Mutations in a minibinder against a TNase-like protein

The target was a TNase-like domain-containing protein from unclassified Candidatus Gastranaerophilales.

Target sequence, possibly a single domain: MKTKLLLCFFSLLFISQYAFCTPLLPVDFEYVVDGDTIQVNSNKSSYRVRLYGIDCFEAKQNNRSAKQAKYFNITEDQVVCKGIKAREILKDKIGQQQKLFLKVYSVDHYGRMIAEPYITDFLFFKTNLSKYMNKSGLCSTYVWKGMKTKN

Starting binder sequence: QLRRTYIEYARIVLAQVRQAPNKDSPSVQKAIAGLERIIASDPNKPITKAEDKLLNRVGRKALQGGKIEVDDQ

Predicted complex (target, then binder):
Amino acid sequence: MKTKLLLCFFSLLFISQYAFCTPLLPVDFEYVVDGDTIQVNSNKSSYRVRLYGIDCFEAKQNNRSAKQAKYFNITEDQVVCKGIKAREILKDKIGQQQKLFLKVYSVDHYGRMIAEPYITDFLFFKTNLSKYMNKSGLCSTYVWKGMKTKN
Amino acid sequence: QLRRTYIEYARIVLAQVRQAPNKDSPSVQKAIAGLERIIASDPNKPITKAEDKLLNRVGRKALQGGKIEVDDQ
């Protein structure tokens, strides 16, 4: 019994040590661009973060809002209205927080950090903003789950 | 393509690589040197193809949080 407990403890220490290498990057929040894009600052560099795993309605008319309108069989004005609402939902959720924490995946060819941003909730829990926005109904996960996007 | 975001990504990757059990191997030390050069570079210069390939190769391995889900087609 004690030997089995020691082996489990030793294995957990190995796993914990390896998992501890996964970084959460602390960043300064600047502003929300839209429902799936924010501006942040770290190490005196300001850059955009694309929220990993979601694709929200566009908050302005562009090529993507036209594609979304066609895909969902709604007007571009309806897309933009939903996109503005998604942007406001994200702004309200971040609220007055000055710090976010990024789980980083990559940098895309447009120079955006691809990441899941976290905020600190009450009781020191962290909320994944990509998952939060997914629950809004204004951000699609079918694209995130392996459906290709066309630019 | 400004390298500011690439520099911040390289900092994250470097922190992970320095904690790797094989950090002292010659190939990992060469990757560390390449990441350090990117971090020290002029943030207003474009990223080179060689630098982008280094970041992709090493970053994927270092960030073992799973596969990056972005498809190119």
């Amino acid at each position: 019994m004690k030997t089995k407990l020691l082996l489990c403890f030793f294995s957990l220490l190995f796993i914990s040590q390896y998992a501890f290498c996964t970084p959460l990057l602390p960043v300064d929040f600047e502003y929300v661009v839209d429902g799936d894009t924010i501006q942040v600052n770290s190490n005196k560099s300001s850059y955009r973060v694309r929220l990993y795993g979601i694709d929200c309605f566009e908050a302005k008319q562009n090529n993507r809002s036209a594609k979304q309108a066609k895909y969902f069989n709604i007007t571009e004005d309806q897309v933009v209205c939903k996109g503005i609402k998604a942007r406001e939902i994200l702004k309200d959720k971040i609220g007055q927080q000055q710090k976010l924490f990024l789980k980083v995946y990559s940098v895309d060819h447009y120079g955006r950090m691809i990441a899941e941003p976290y905020i600190t909730d009450f009781l020191f829990f962290k909320t994944n903003l990509s998952k939060y926005m997914n629950k809004s109904g204004l951000c699609s996960t079918y694209v995130w789950k392996g459906m290709k996007t066309k630019n | 393509q400004l390298r500011r975001t690439y520099i911040e990504y390289a900092r994250i990757v470097l922190a992970q690589v320095r904690q790797a059990p094989n950090k002292d191997s010659p190939s990992v030390q060469k990757a560390i040197a390449g990441l350090e050069r990117i971090i020290a570079s002029d943030p207003n210069k474009p990223i080179t193809k060689a630098e982008d390939k280094l970041l992709n190769r090493v970053g994927r391995k270092a960030l073992q949080g799973g596969k990056i889900e972005v498809d190119d087609q």

Every structure described here, and every gain, loss or absence of change, was computed rather than measured.

The first variant, Q73E, left predicted affinity essentially unchanged. Neither glutamine nor glutamate made lasting contact with the target from the binder's C-terminus, so the added charge had no evident partner. The starting design remained the incumbent, the design against which a new variant was judged.

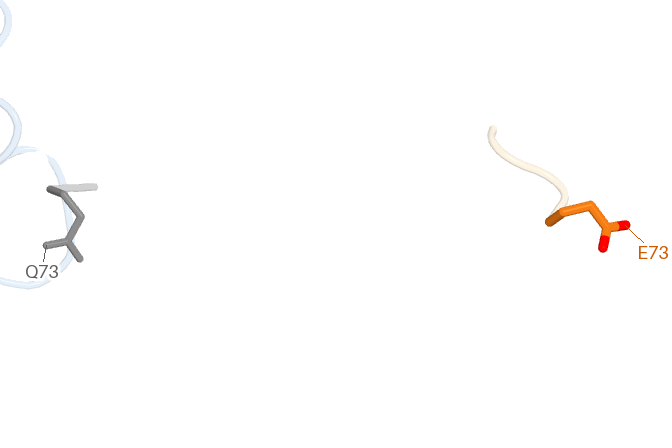
Q73E, with the old side chain in gray and the new in orange; target residues, blue in the close-ups, are too distant to appear here. These views use one predicted model apiece and draw its polar contacts as dashes; the discussion ignores those that don't recur across predictions.

With I68W, in the binder's C-terminal loop, predicted affinity increased. Isoleucine had made no persistent contact, whereas tryptophan lay against target R50, Y52, G53, I54, I114 and V143. The binder repositioned, bringing its Q64, V70 and D71 against target A19, R50 and R64, respectively. The broad indole ring plausibly buried surface that isoleucine could not reach. This variant became the incumbent.

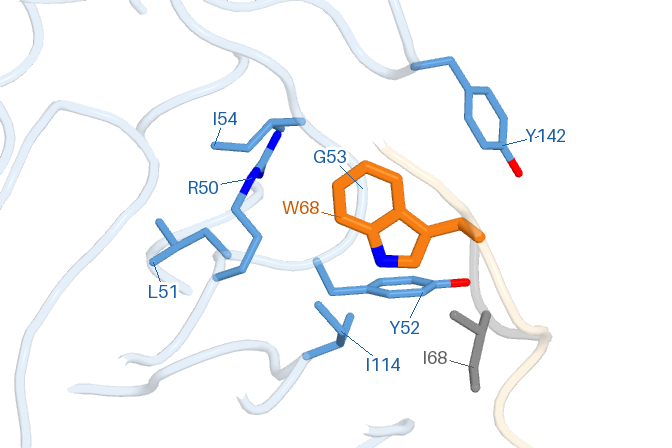
I68W beside target R50, Y52, G53, I54 and I114.

The combination L2R, V70H and Q73K was predicted to be neutral. In the first helix, arginine hydrogen-bonded to the backbone of target H109 and rested on Y110, both of which leucine had only grazed. In the tail, however, position 70 lost target R50, and positions 71 and 73 lost target Y110. These effects may have cancelled, and the mutations were not kept.

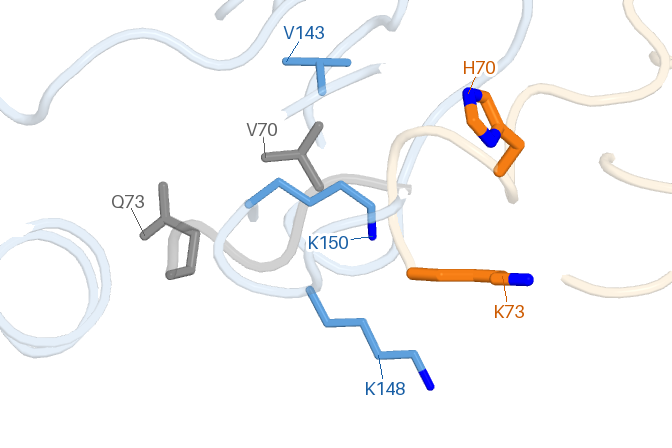
V70H and Q73K near target V143, K148 and K150.

E8K, I12E and R60G together caused a large predicted loss, and the variant could not be placed reliably on the target. In the incumbent, binder E8 had hydrogen-bonded to target N43 and lain along S45 and Y47, while binder I12 met the nonpolar target residues L25, V104 and M113. Binder R60 had no regular partner. Reversing a charge, putting a carboxylate on a hydrophobic patch and weakening a helix with glycine could each have contributed. All three were discarded.

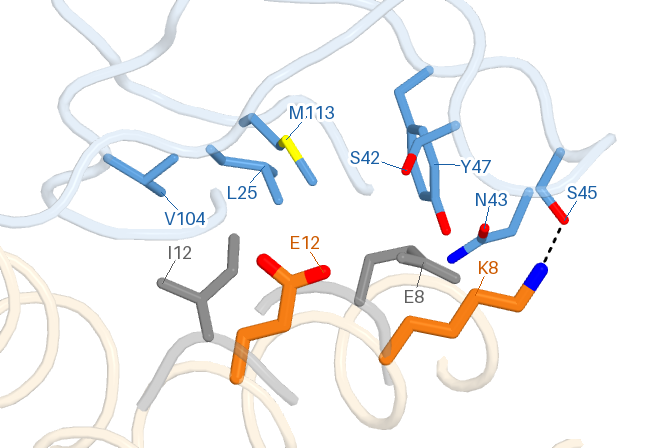
E8K and I12E with target L25, N43, S45, Y47, V104 and M113.

Predicted affinity fell with Q16I, in the first helix. Both side chains touched target P23, but only glutamine could hydrogen-bond to the backbone of target Y18. Losing that bond may have been costly in this arrangement, although contacts changed elsewhere too. The incumbent kept its glutamine.

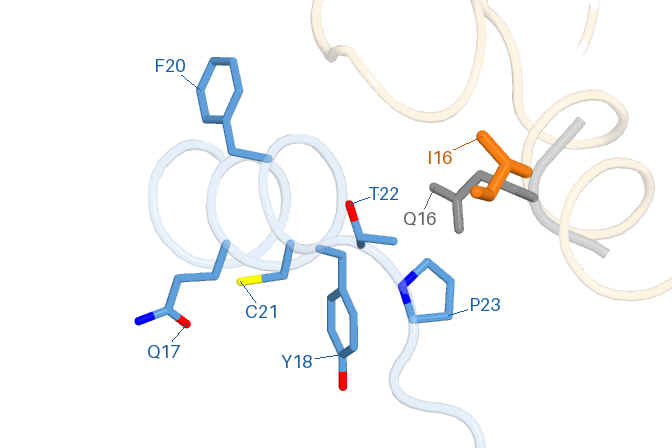
Q16I near target Y18 and P23.

K61R, in the third helix, made no appreciable difference to predicted affinity and was not adopted. Lysine had only brushed target Y18, and arginine found no consistent partner. The binder shifted and shed several contacts, including that of its W68 with target I114, at no apparent cost.

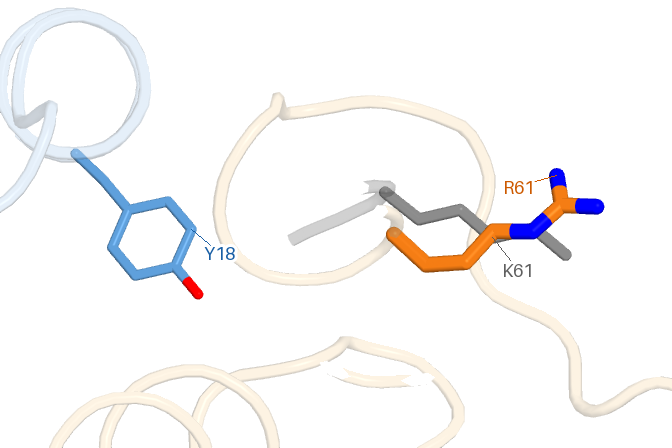
K61R beside target Y18.

For D72E, predicted affinity held level. The aspartate in the binder's tail had formed salt bridges with target R50 and R112, but had also sat close to the acidic target residues D36 and E58. Glutamate, in a shifted complex, kept none of these neighbors. Attraction and repulsion may have disappeared together, and the incumbent stood.

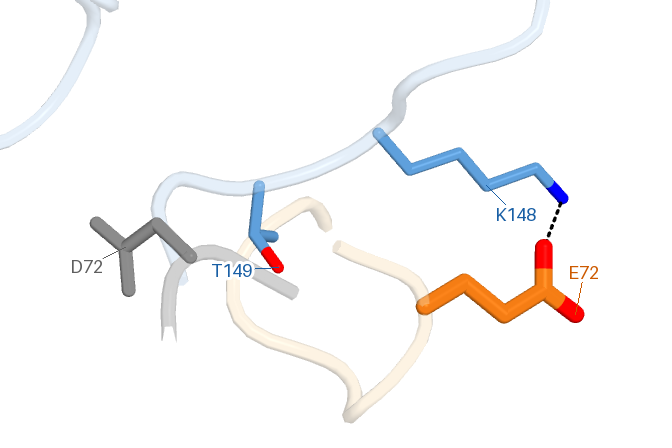
D72E near target K148 and T149.

E69Q produced neither a predicted gain nor a loss and was set aside. This loop position made no sustained contact, whether charged or neutral. Binder V70 and D71 again left the target without penalty, suggesting that their contacts were dispensable.

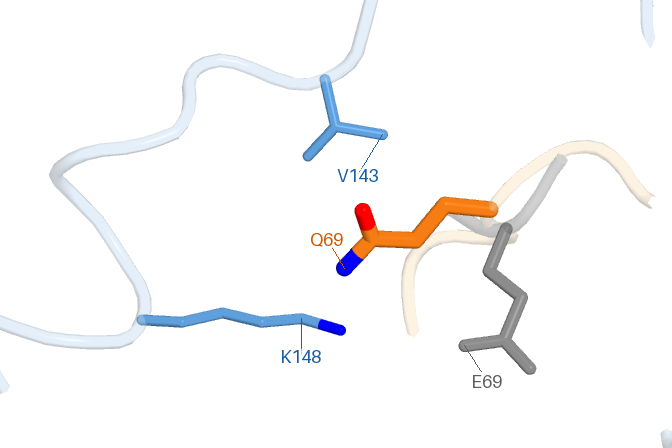
E69Q near target V143 and K148.

L63W was predicted to destabilize the complex. Leucine, in the third helix, had rested against target V104, and the tryptophan variant yielded no dependable binding geometry. The larger, rigid ring probably did not fit where the two surfaces already met. Leucine was retained.

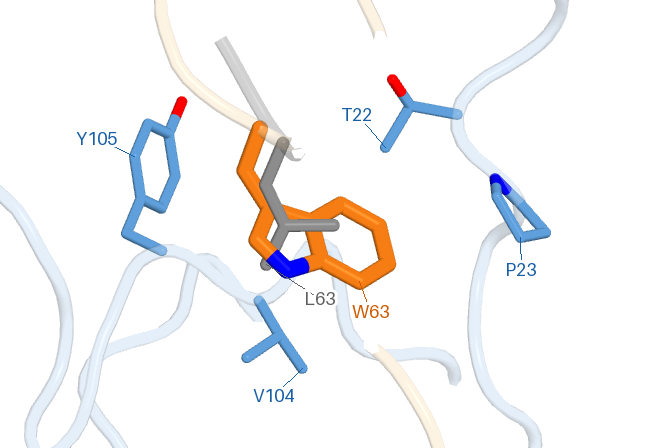
L63W, overlaid on the incumbent's complex, with target T22, P23, V104 and Y105.

A20G left predicted affinity about where it was. Neither residue engaged the target from this binder loop. As the binder moved, its D52 gained a hydrogen bond to target H109 while a few other contacts lapsed. The mutation was not carried forward.

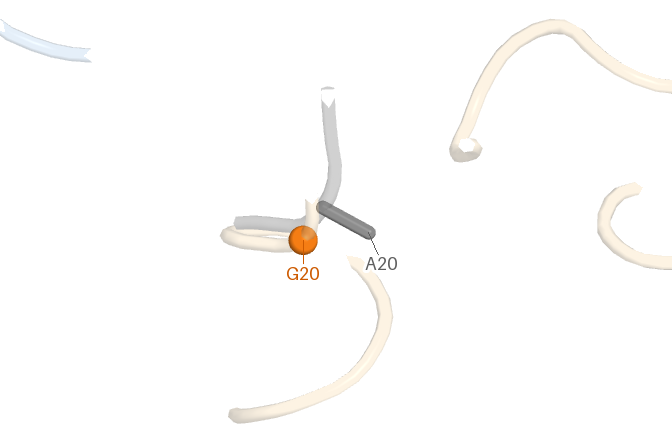
A20G, with no target residue close enough to show.

With R60W, in the third helix, predicted affinity decreased. Neither side chain held a contact with the target, so local interactions did not explain the result. The cost may have been indirect, since the binder shifted and its W68 left target Y52 and I114, but either contact had been lost separately without harm. Arginine stayed.

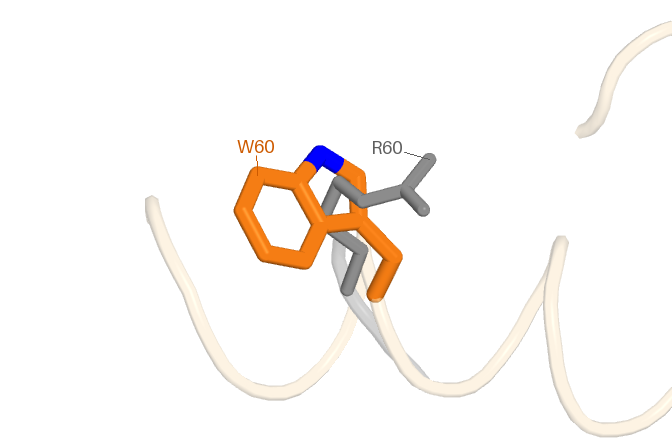
R60W, with no target residue in range.

Y6S had little net effect on predicted affinity. Tyrosine, in the first helix, had leaned on target V107 and hydrogen-bonded to the backbone of target D108, whereas serine only skimmed V107. Those interactions apparently contributed little overall. The incumbent was unchanged.

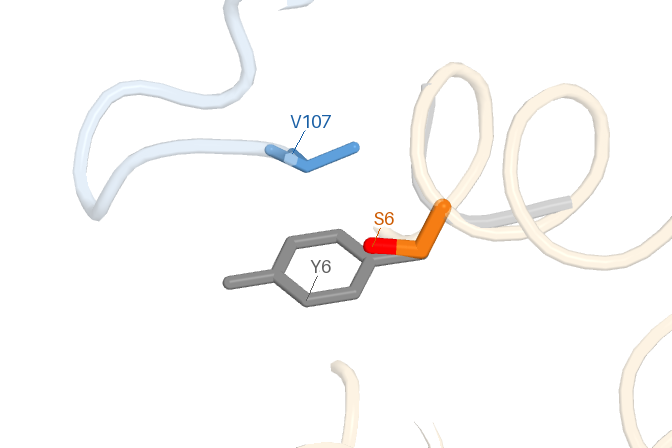
Y6S beside target V107.

L2I brought a predicted gain. Leucine had made only glancing contact with the target loop of H109, Y110 and G111, while isoleucine settled against Y110 and G111. The two residues are isomers, so the likely advantage was shape, with branching nearer the backbone giving a closer fit. The variant became the incumbent, now carrying L2I and I68W.

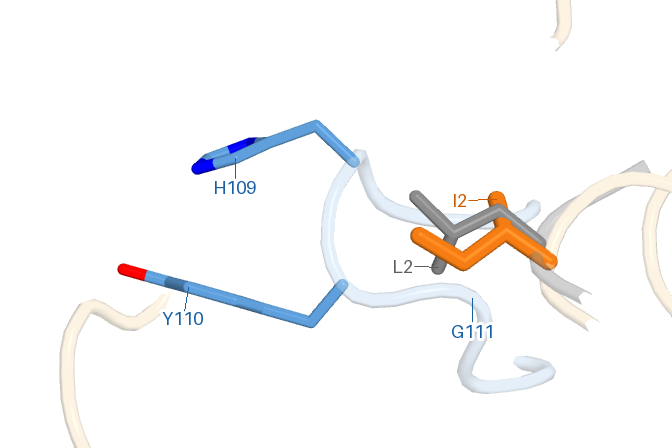
L2I with target H109, Y110 and G111.

N56H was predicted to stabilize the complex. Asparagine, in the third helix, had made no regular contact. Histidine hydrogen-bonded to target S106 and to the backbone of target V107, and also lay against V107, as the binder shifted. An imidazole offers both polar atoms and a flat face, which plausibly suited this stretch of strand. The mutation joined the incumbent.

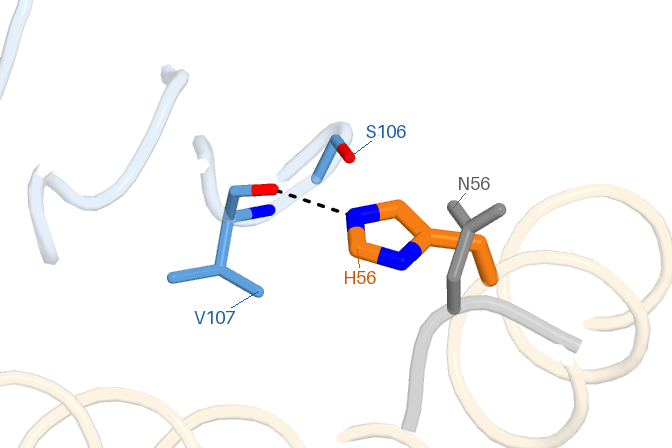
N56H with target S106 and V107.

Predicted affinity rose with the combination I12F, Q16I and L55V. Phenylalanine kept isoleucine's contacts with target L25 and V104, gave up M113, and extended to P23 and L24. Position 16 still touched target P23, and position 55 still only grazed target V107. Elsewhere, binder E8 gained a hydrogen bond to target S42, and binder L63 reached target Y105.

Wider hydrophobic coverage by F12 was a plausible cause, but no variant isolated it. Q16I alone had earlier given a predicted loss; by this stage, however, glutamine no longer made the bond to target Y18, so there may have been less to lose. All three mutations passed into the incumbent.

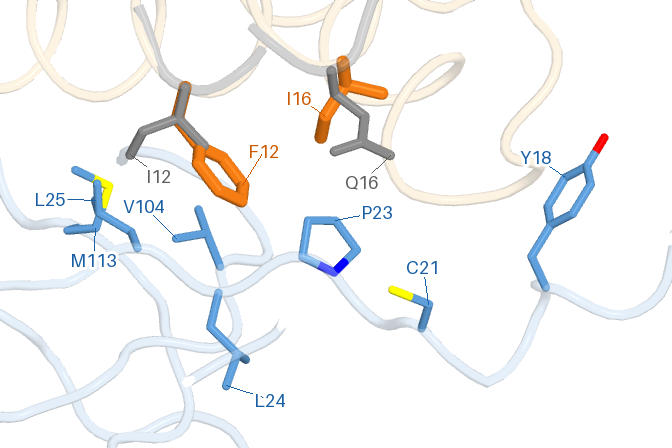
I12F and Q16I with target Y18, P23, L24, L25, V104 and M113.

T5W sharply decreased predicted affinity, and no credible bound arrangement emerged. Threonine, in the first helix, had nestled among target Y47, V107, G111, R112 and M113 and hydrogen-bonded to the G111 backbone. So enclosed a site probably had no room for an indole, and the threonine hydroxyl was lost as well. The mutation was rejected.

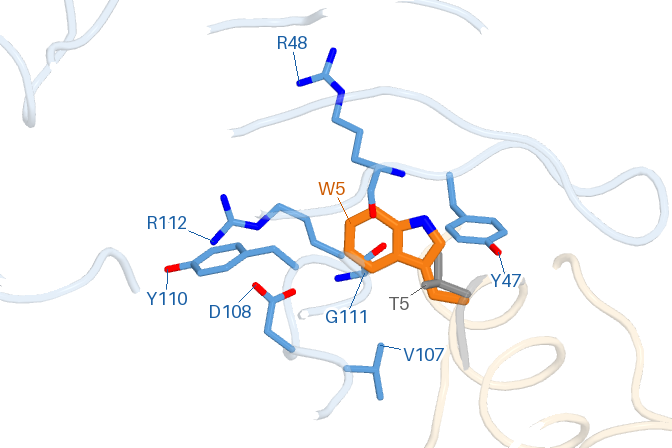
T5W, overlaid on the incumbent's complex, with target Y47, V107, G111 and R112.

The best design overall carried L2I, I12F, Q16I, L55V, N56H and I68W. Its predicted affinity was far above that of the starting binder, and its interface was modelled with confidence.

Final binder sequence: QIRRTYIEYARFVLAIVRQAPNKDSPSVQKAIAGLERIIASDPNKPITKAEDKLVHRVGRKALQGGKWEVDDQ

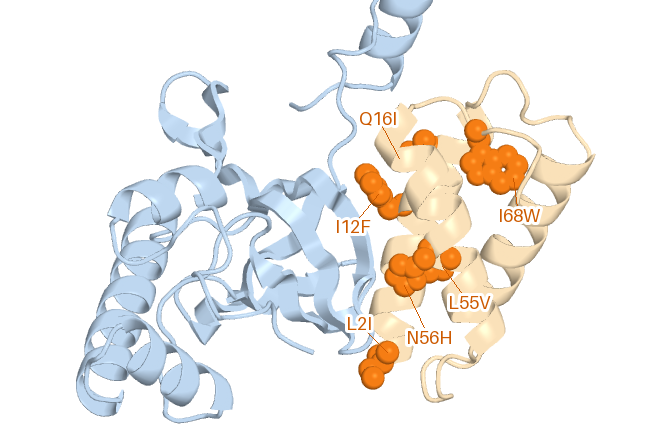
The final complex, with the target in pale blue, the binder in pale orange and the mutated side chains as orange spheres.

The predictions favored a binder whose first helix lay along the target's strands and adjoining loops. Binder position 2 suited isoleucine against target Y110 and G111, and position 5 suited a small threonine able to bond to the G111 backbone. Binder E8 supplied polar partners for target S42 and N43, though it was never changed alone. Binder Y9, which was never varied, covered target V104, S106, V107 and M113, while the nonpolar F12 and I16 lay at the patch around target P23, with F12 also reaching L24, L25 and V104.

In the binder's third helix, the models favored histidine at 56, bonded to the backbone of target V107, and leucine at 63 against target V104 and Y105. Tryptophan at 68 gave a predicted gain when introduced, although it was not among the principal contacts of the final model. Binder positions 6, 20, 61, 69, 72 and 73 tolerated the mutations tried. The predictions argued against tryptophan at 5, 60 or 63, and against combining a reversed charge at 8, an acid at 12 and glycine at 60.